The target was the bacterial large ribosomal subunit protein uL24.

Target sequence: MGDKIHIKRDDLVLVLSGRDKGKTGIVLKVYPKKKRAVVQGVNFIKKHMRPRSATEQGGIIEMEGTIHVSNLKLICPKCNRPTRISRRKLETGFSVRVCKKCGEVVERS

Starting antibody Fv, each chain numbered sequentially: VH: QVQLVQSGAEVKKPGASVKVSCKAFGYTLTDYPIHWVRQAPGQGLEWVGWISGSAGNVNYAQKFQGRVTMTRDTSISTAYMELSRLRSDDTAVYYCARYYFSPEGKSIWGQGTMVTVSS VL: DIQMTQSPSSVSASVGDRVTIACRASESILTLVNWYQQRPGKAPQLLIYARFLRASGVPSRFSGSGSGTDFTLTINSLQPEDFATYYCQQNLDLPLTFGGGTKLEIK

The predicted pose of the binder on its target:
């Protein structure tokens, strides 16, 4: 498996399927080998945390779970529309993502 | 600092054309689309269209098709909107705007250009 | 075209109040709504994008919610600088379209 993942940390993304379909959020973390990501405000799960120290103990904590990247579409930071990307190789040899809807480079400048 | 500075107010007769300029400071014009939005006196906002930064591709709202042209001159960091065959209901403040939709992002709007169309 | 309908068209409120402003799209726009603030005589400024994300420098008393066709902007504990006109805008499809605006006035 060698395919590049179309989203990166700090991207704004749209959720395409599941109970969170239509939600948007910032990508907090990407797990490339698993092809999963953590997205702000998406896929909340509840965990029962047991006491482990003499300080404040236990309870129910909500946190974002992971979501497969195939369920995520980039929202272009320059045109603010959900988009697929293409890739362009710069003269430096580095590859950048390009919004297919507005044609702008979507990498942070 | 990033800003957009527009040309001054215009008074036109029906049937004339107007060309509003929008000069970018503090960033590279070709890195971002420019949107044009107008606001008639006492009214809401209306999107006129946009021009892409890299390729100069345009998209106009249908009601302006055939009457509006959006261009840019990258050598002087300036975008333009030209509206032809003016009517009295084209009287409005015309804004150019650049957006960046990220946690550190802001909208940057020009100060607006009043275009008055009267006989 | 996707039409955006705002309500109310105006609201009168006092400093410290909580105000909600509603925006309805003529078809689903998922969560792709922006909110703008326009003070008298000034250009609009982006307040909220993607329904709930605050633009840089926007105070936490501003929040957005909703999905599909129904969206709200909430301002908790109004401040004197919040008296302005507010616009929603759909960002799913071209042409981009705005609501008619809600003028927030001091009581």
């Amino acid at each position: 498996m060698g395919d590049k993942i179309h989203i990166k940390r700090d991207d704004l993304v749209l959720v395409l399927s599941g109970r969170d379909k239509g939600k948007t959020g910032i990508v907090l973390k990407v797990y490339p080998k698993k092809k999963r990501a953590v997205v702000q405000g998406v896929n909340f799960i509840k965990k029962h945390m047991r006491p482990r120290s003499a300080t404040e103990q236990g309870g129910i904590i909500e946190m974002e779970g992971t979501i497969h990247v195939s369920n995520l579409k980039l929202i272009c930071p320059k045109c603010n529309r959900p988009t697929r990307i293409s890739r362009r190789k710069l003269e430096t040899g580095f590859s950048v993502r390009v919004c297919k809807k507005c044609g702008e480079v979507v990498e942070r400048s | 600092q990033v800003q957009l500075v527009q040309s001054g107010a215009e008074v036109k007769k029906p049937g004339a054309s107007v060309k509003v300029s929008c000069k970018a400071f503090g960033y590279t014009l070709t890195d971002y689309p420019i949107h044009w939005v107008r606001q008639a006196p006492g009214q809401g906002l209306e999107w006129v269209g946009w021009i892409s930064g890299s390729a100069g591709n345009v998209n106009y709202a249908q009601k302006f098709q055939g009457r509006v042209t959006m261009t840019r001159d990258t050598s002087i960091s300036t975008a333009y909107m030209e509206l032809s065959r003016l009517r009295s209901d084209d009287t409005a403040v015309y804004y150019c705007a650049r957006y960046y939709f990220s946690p550190e992002g802001k909208s940057i709007w020009g100060q607006g250009t009043m275009v008055t169309v009267s006989s | 075209d996707i039409q955006m309908t705002q309500s109310p068209s105006s609201v009168s409120a006092s400093v410290g109040d909580r105000v909600t402003i509603a925006c309805r799209a003529s078809e689903s726009i998922l969560t792709l709504v922006n909110w703008y603030q326009q003070r008298p005589g000034k250009a609009p400024q982006l307040l909220i994008y993607a329904r709930f994300l605050r633009a840089s420098g926007v105070p936490s008393r501003f929040s957005g919610s909703g999905s599909g066709t129904d969206f709200t902007l909430t301002i908790n504990s109004l401040q004197p600088e919040d008296f302005a006109t507010y616009y929603c805008q759909q960002n799913l499809d071209l042409p981009l379209t705005f609501g008619g605006g809600t003028k927030l006035e001091i009581k």

All structures and outcomes here came from computation, and none was measured in an experiment.

## Candidate 1: heavy 53 and 104

With lysine in place of heavy Gly53 and tryptophan in place of heavy Glu104, predicted binding was about unchanged. The lysine rested against target Glu104 but brought its positive charge near target Arg88. The tryptophan traded a salt bridge to target Arg108 for packing against that residue and target Asp10. Gains and losses may have cancelled, and the starting design remained the running best.

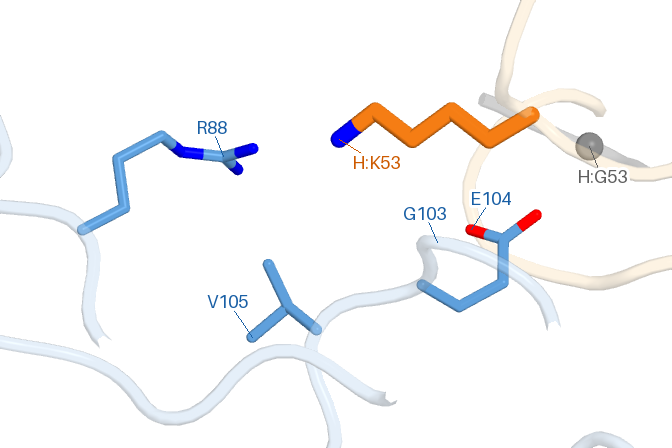
Lysine (orange) in place of heavy Gly53 (gray), with target Arg88, Gly103, Glu104 and Val105 (blue). Each close-up shows one of several predicted models, with close polar atoms joined by dashes; the discussion ignores those that don't recur across predictions.

## Candidate 2: heavy 55 and 101

Serine in place of heavy Ala55 and leucine in place of heavy Phe101 gave a large predicted gain. Neither residue at position 55 made a lasting target contact. Leucine, like phenylalanine, lay against target Pro77 and Asn80 and formed a backbone hydrogen bond with Pro77.

Elsewhere, heavy Ser52 gained hydrogen bonds to target Cys102 and Glu104, and heavy Asp31 gained one to target Ser109. The salt bridge to target Arg108 disappeared, as did the contact between light Leu53 and target Leu12. The loops may have settled into a better fit, but neither swap could be credited alone. Both were carried forward in the new running best.

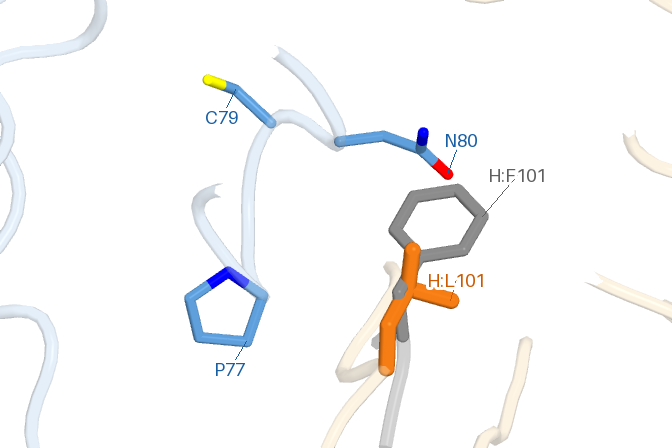
Leucine in place of heavy Phe101, with target Pro77, Cys79 and Asn80.

## Candidate 3: heavy 31 and light 31

Glutamate in place of heavy Asp31 and glycine in place of light Thr31 made a poorer predicted binder. Glutamate preserved the hydrogen bonds to target Lys78 and Ser109. Glycine bonded to target Gly22 through its backbone but lost threonine's bond to target Thr24, which light Arg51 took up. Light Asn34 also lost its bond to target Asn80. Removing the threonine hydroxyl was a plausible cost, though it was not tested alone.

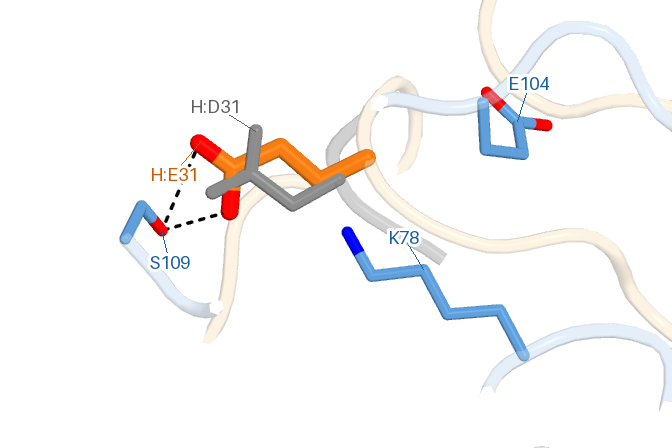
Glutamate in place of heavy Asp31, with target Lys78, Glu104 and Ser109.

## Candidate 4: heavy 100 and light 49

Arginine in place of heavy Tyr100, paired with phenylalanine in place of light Tyr49, was strongly disfavored by the calculation. Heavy Tyr100 had lain against target Pro77, Lys78 and Arg108. Arginine added a hydrogen bond to the backbone of target Val106, but put a positive charge beside both basic residues. Since light Phe49 still touched target Leu12, charge repulsion seemed the likelier cause.

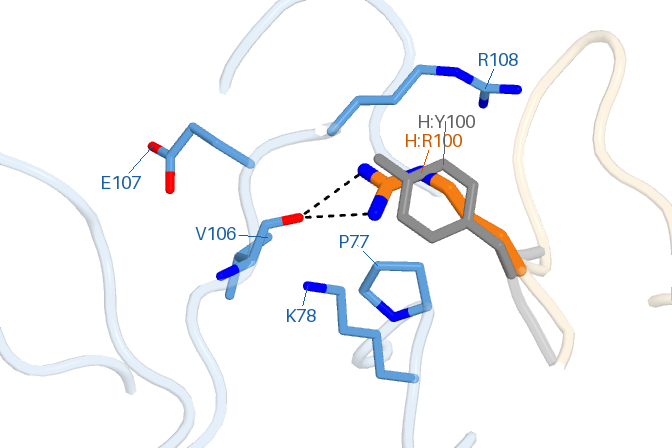
Arginine in place of heavy Tyr100, with target Pro77, Lys78, Val106 and Arg108.

## Candidate 5: heavy 33 and light 30

With leucine in place of heavy Pro33 and aspartate in place of light Leu30, the design was predicted to bind far worse. The new leucine added contacts with target Cys79 and Cys102, but heavy residues 52 to 54 each lost a hydrogen bond to the target. Aspartate only grazed target Leu14 and Gly22, which light Leu30 had covered. Either a disturbed heavy loop or a charge on that nonpolar patch could have been responsible.

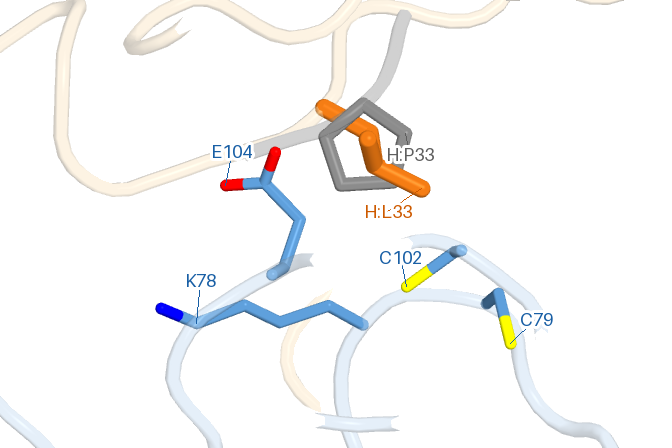
Leucine in place of heavy Pro33, with target Lys78, Cys79, Cys102 and Glu104.

## Candidate 6: heavy 99

Proline in place of heavy Tyr99 produced a large predicted loss by itself. Tyrosine had only brushed target Pro77 and Lys78, yet the variant could not be placed reliably on the target. Such slight contacts did not explain the loss. The tyrosine may instead have supported the shape of the third heavy loop.

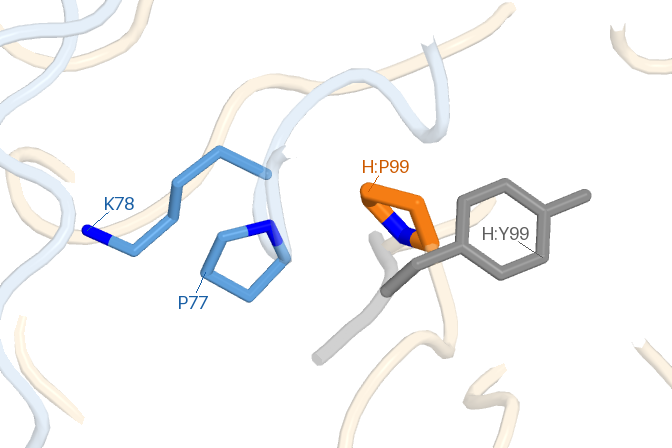
Proline in place of heavy Tyr99, with target Pro77 and Lys78.

## Candidate 7: heavy 57

Lysine in place of heavy Asn57 was roughly neutral by the score. Neither side chain engaged the target consistently, so the added charge probably had little to act on. Heavy Trp50 lost contact with target Cys79 at no evident cost. The swap was not kept.

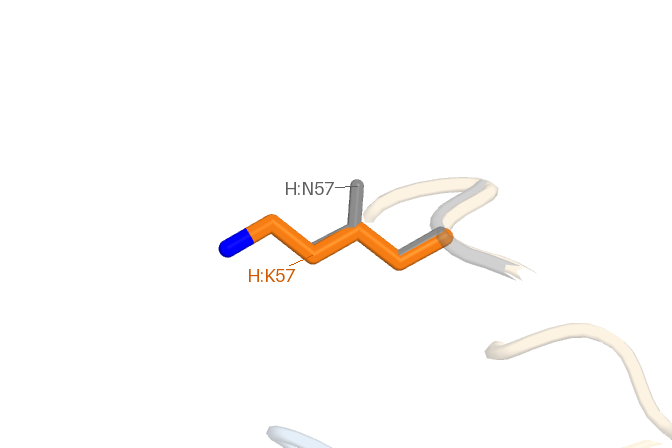
Lysine in place of heavy Asn57, with no target residue near enough to draw.

## Candidate 8: heavy 54 and light 32

Methionine in place of heavy Ser54 and histidine in place of light Leu32 left the design far inferior by the score. Serine had hydrogen-bonded to target Gly103 and Glu104, and leucine had rested on target Pro82. The new contacts were uncertain, but losing a hydroxyl at one site and adding polarity at the other may both have hurt.

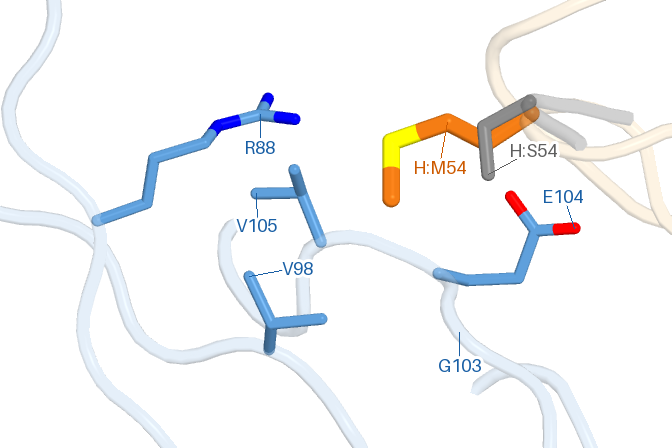
Methionine in place of heavy Ser54, with target Arg88, Val98, Gly103 and Glu104.

## Candidate 9: light 53 and 94

Lysine in place of light Leu53 and glutamine in place of light Leu94 yielded a much poorer predicted binder. The leucines had contacted target Ile26 and Arg81, respectively. Polar replacements may have weakened that packing, although no dependable model of the complex emerged to show it.

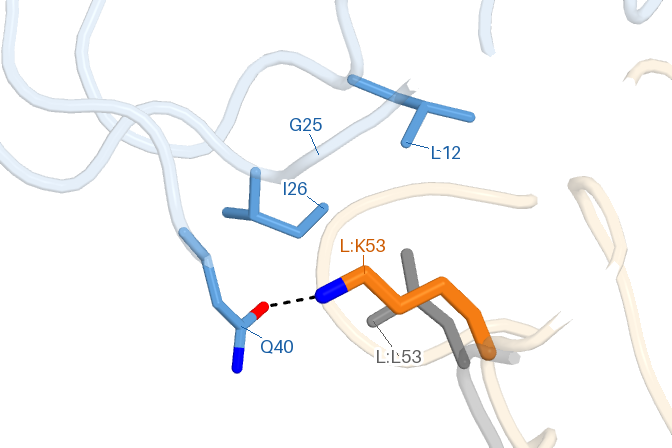
Lysine in place of light Leu53, with target Leu12, Gly25, Ile26 and Gln40.

## Candidate 10: heavy 32 and light 91

Arginine in place of heavy Tyr32, together with isoleucine in place of light Asn91, was heavily disfavored by the calculation. Tyrosine had leaned on target Lys78, while asparagine had nestled against target Asn80 and bonded to its backbone. The variant's position was unresolved, but in the old arrangement arginine would have faced a like charge, and isoleucine could offer no side-chain hydrogen bond.

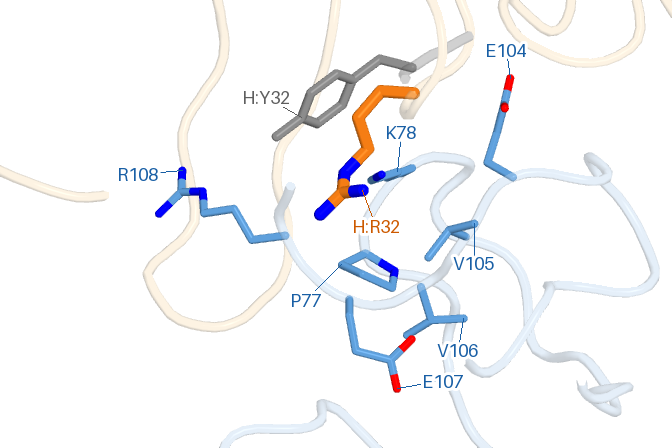
Arginine in place of heavy Tyr32, overlaid on the earlier design's pose, with target Lys78, Glu104 and Arg108.

## Candidate 11: heavy 100 and light 31

Valine in place of heavy Tyr100 and phenylalanine in place of light Thr31 brought a steep predicted loss. With no trustworthy structure, the reasons could only be inferred. Valine was probably too short to span target Pro77, Lys78 and Arg108 as tyrosine had. Phenylalanine, like glycine earlier, lacked threonine's hydroxyl for bonding to target Gly22 and Thr24.

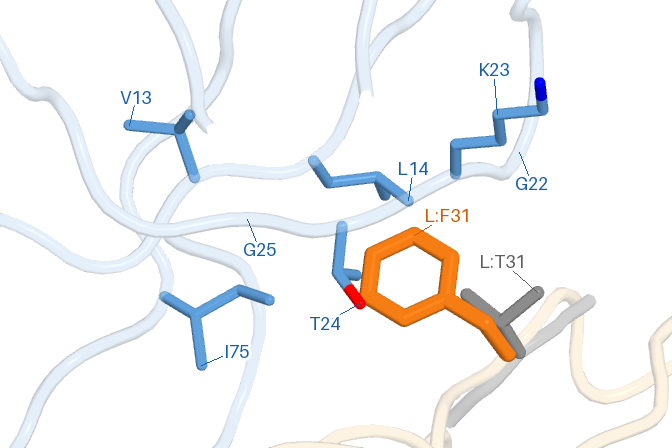
Phenylalanine in place of light Thr31, overlaid on the earlier design's pose, with target Leu14, Gly22 and Thr24.

## Candidate 12: heavy 54 and light 94

Given proline in place of heavy Ser54 and arginine in place of light Leu94, the antibody was predicted to bind much worse. Its placement was doubtful. Proline removed both the hydroxyl and the backbone NH available to target Gly103 and Glu104, and arginine may have repelled target Arg81, where leucine had packed.

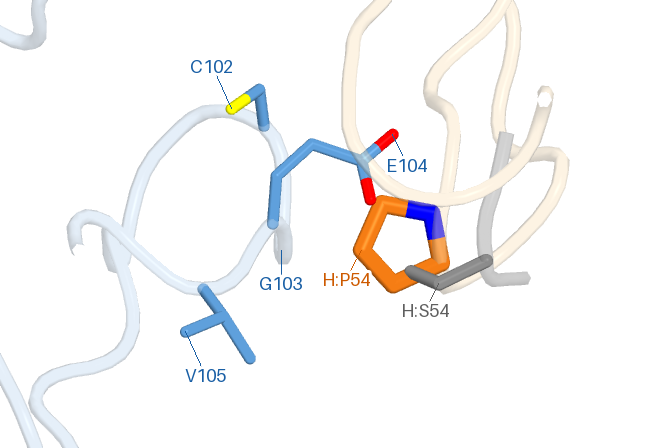
Proline in place of heavy Ser54, overlaid on the earlier design's pose, with target Cys102 through Val105.

## Candidate 13: light 93 and 94

Lysine in place of light Asp93 and isoleucine in place of light Leu94 proved far inferior by the score. Aspartate had skimmed target Arg81, and leucine had sat against it. The charge reversal or the altered branching may have spoiled this site, but the new contacts could not be established.

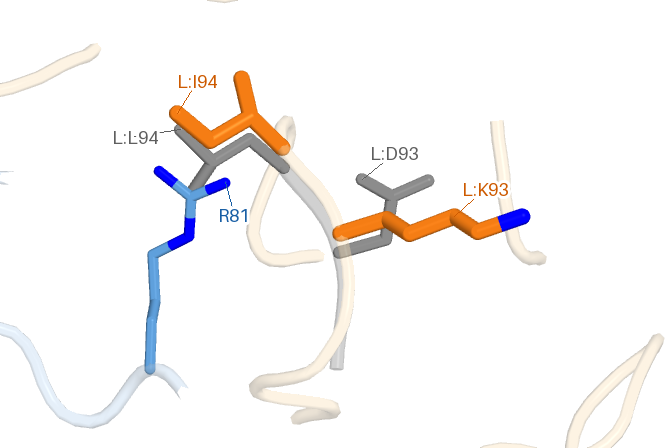
Lysine in place of light Asp93 and isoleucine in place of light Leu94, with target Arg81.

## Candidate 14: heavy 99 and 101

Threonine in place of heavy Tyr99 and methionine in place of heavy Leu101 made a far poorer predicted binder. No reliable arrangement showed whether methionine kept leucine's contacts with target Pro77 and Asn80. The result fitted a structural role for heavy Tyr99, though methionine may have contributed. Candidate 2 remained the running best.

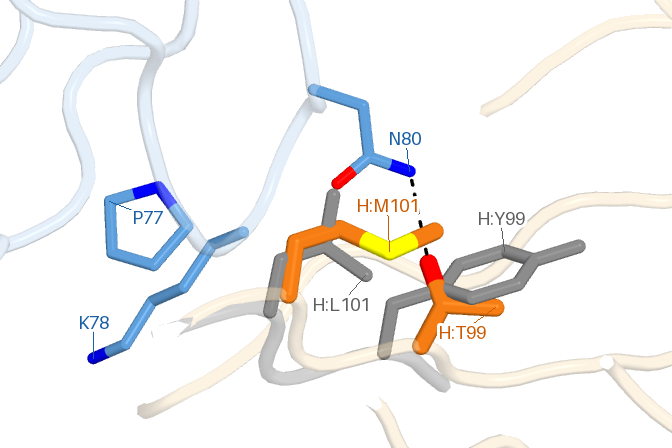
Threonine in place of heavy Tyr99 and methionine in place of heavy Leu101, with target Pro77, Lys78 and Asn80.

## Candidate 15: heavy 103

Leucine in place of heavy Pro103 was favored by the calculation. Proline had touched only target Asp10. Leucine kept that contact, reached target Ile26 and formed a backbone-to-backbone hydrogen bond with Asp10. A free backbone NH and a longer nonpolar side chain probably outweighed the packing lost between heavy Leu101 and target Pro77. The swap was kept.

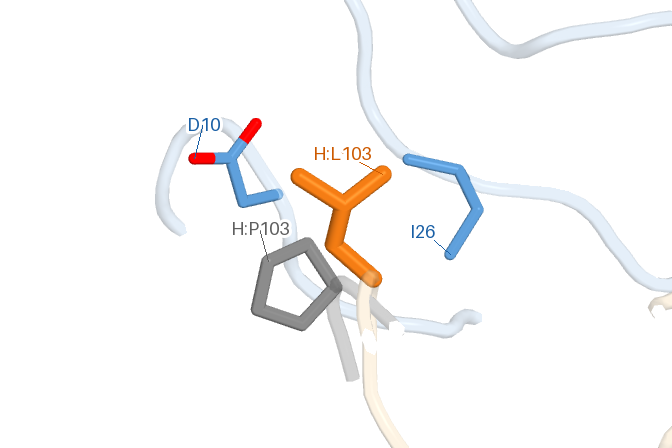
Leucine in place of heavy Pro103, with target Asp10 and Ile26.

## The final design and the target's preferences

Candidate 15 was the best overall, carrying heavy Ser55, Leu101 and Leu103. It was predicted to bind far better than the start, and its interface was modelled with confidence.

Final sequence: VH: QVQLVQSGAEVKKPGASVKVSCKAFGYTLTDYPIHWVRQAPGQGLEWVGWISGSSGNVNYAQKFQGRVTMTRDTSISTAYMELSRLRSDDTAVYYCARYYLSLEGKSIWGQGTMVTVSS VL: DIQMTQSPSSVSASVGDRVTIACRASESILTLVNWYQQRPGKAPQLLIYARFLRASGVPSRFSGSGSGTDFTLTINSLQPEDFATYYCQQNLDLPLTFGGGTKLEIK

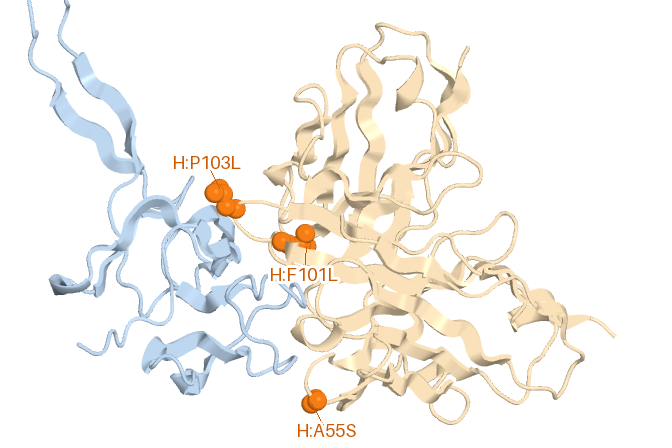
The final complex, with the target pale blue, the antibody pale orange and side chains changed from the start as orange spheres.

On the heavy chain, the predictions favored tyrosines at 32 and 100 against target Lys78, and leucines at 101 and 103 against target Asn80 and Ile26. They also favored keeping Tyr99, compact Pro33, and small hydrogen-bonding serines at 52 and 54 beside target residues 102 to 104.

On the light chain, the favored designs had leucines at 30, 32, 53 and 94, facing target Leu14, Pro82, Ile26 and Arg81, respectively. Light Thr31 supplied hydrogen bonds to target Gly22 and Thr24, as light Asn34 and Asn91 did to target Asn80.

Most swaps came in pairs, so these preferences remained inferences. Taken together, the predictions argued against positive charge beside target Lys78, Arg81 or Arg108, polar residues on the nonpolar patches, and removing the hydroxyls that formed interface hydrogen bonds.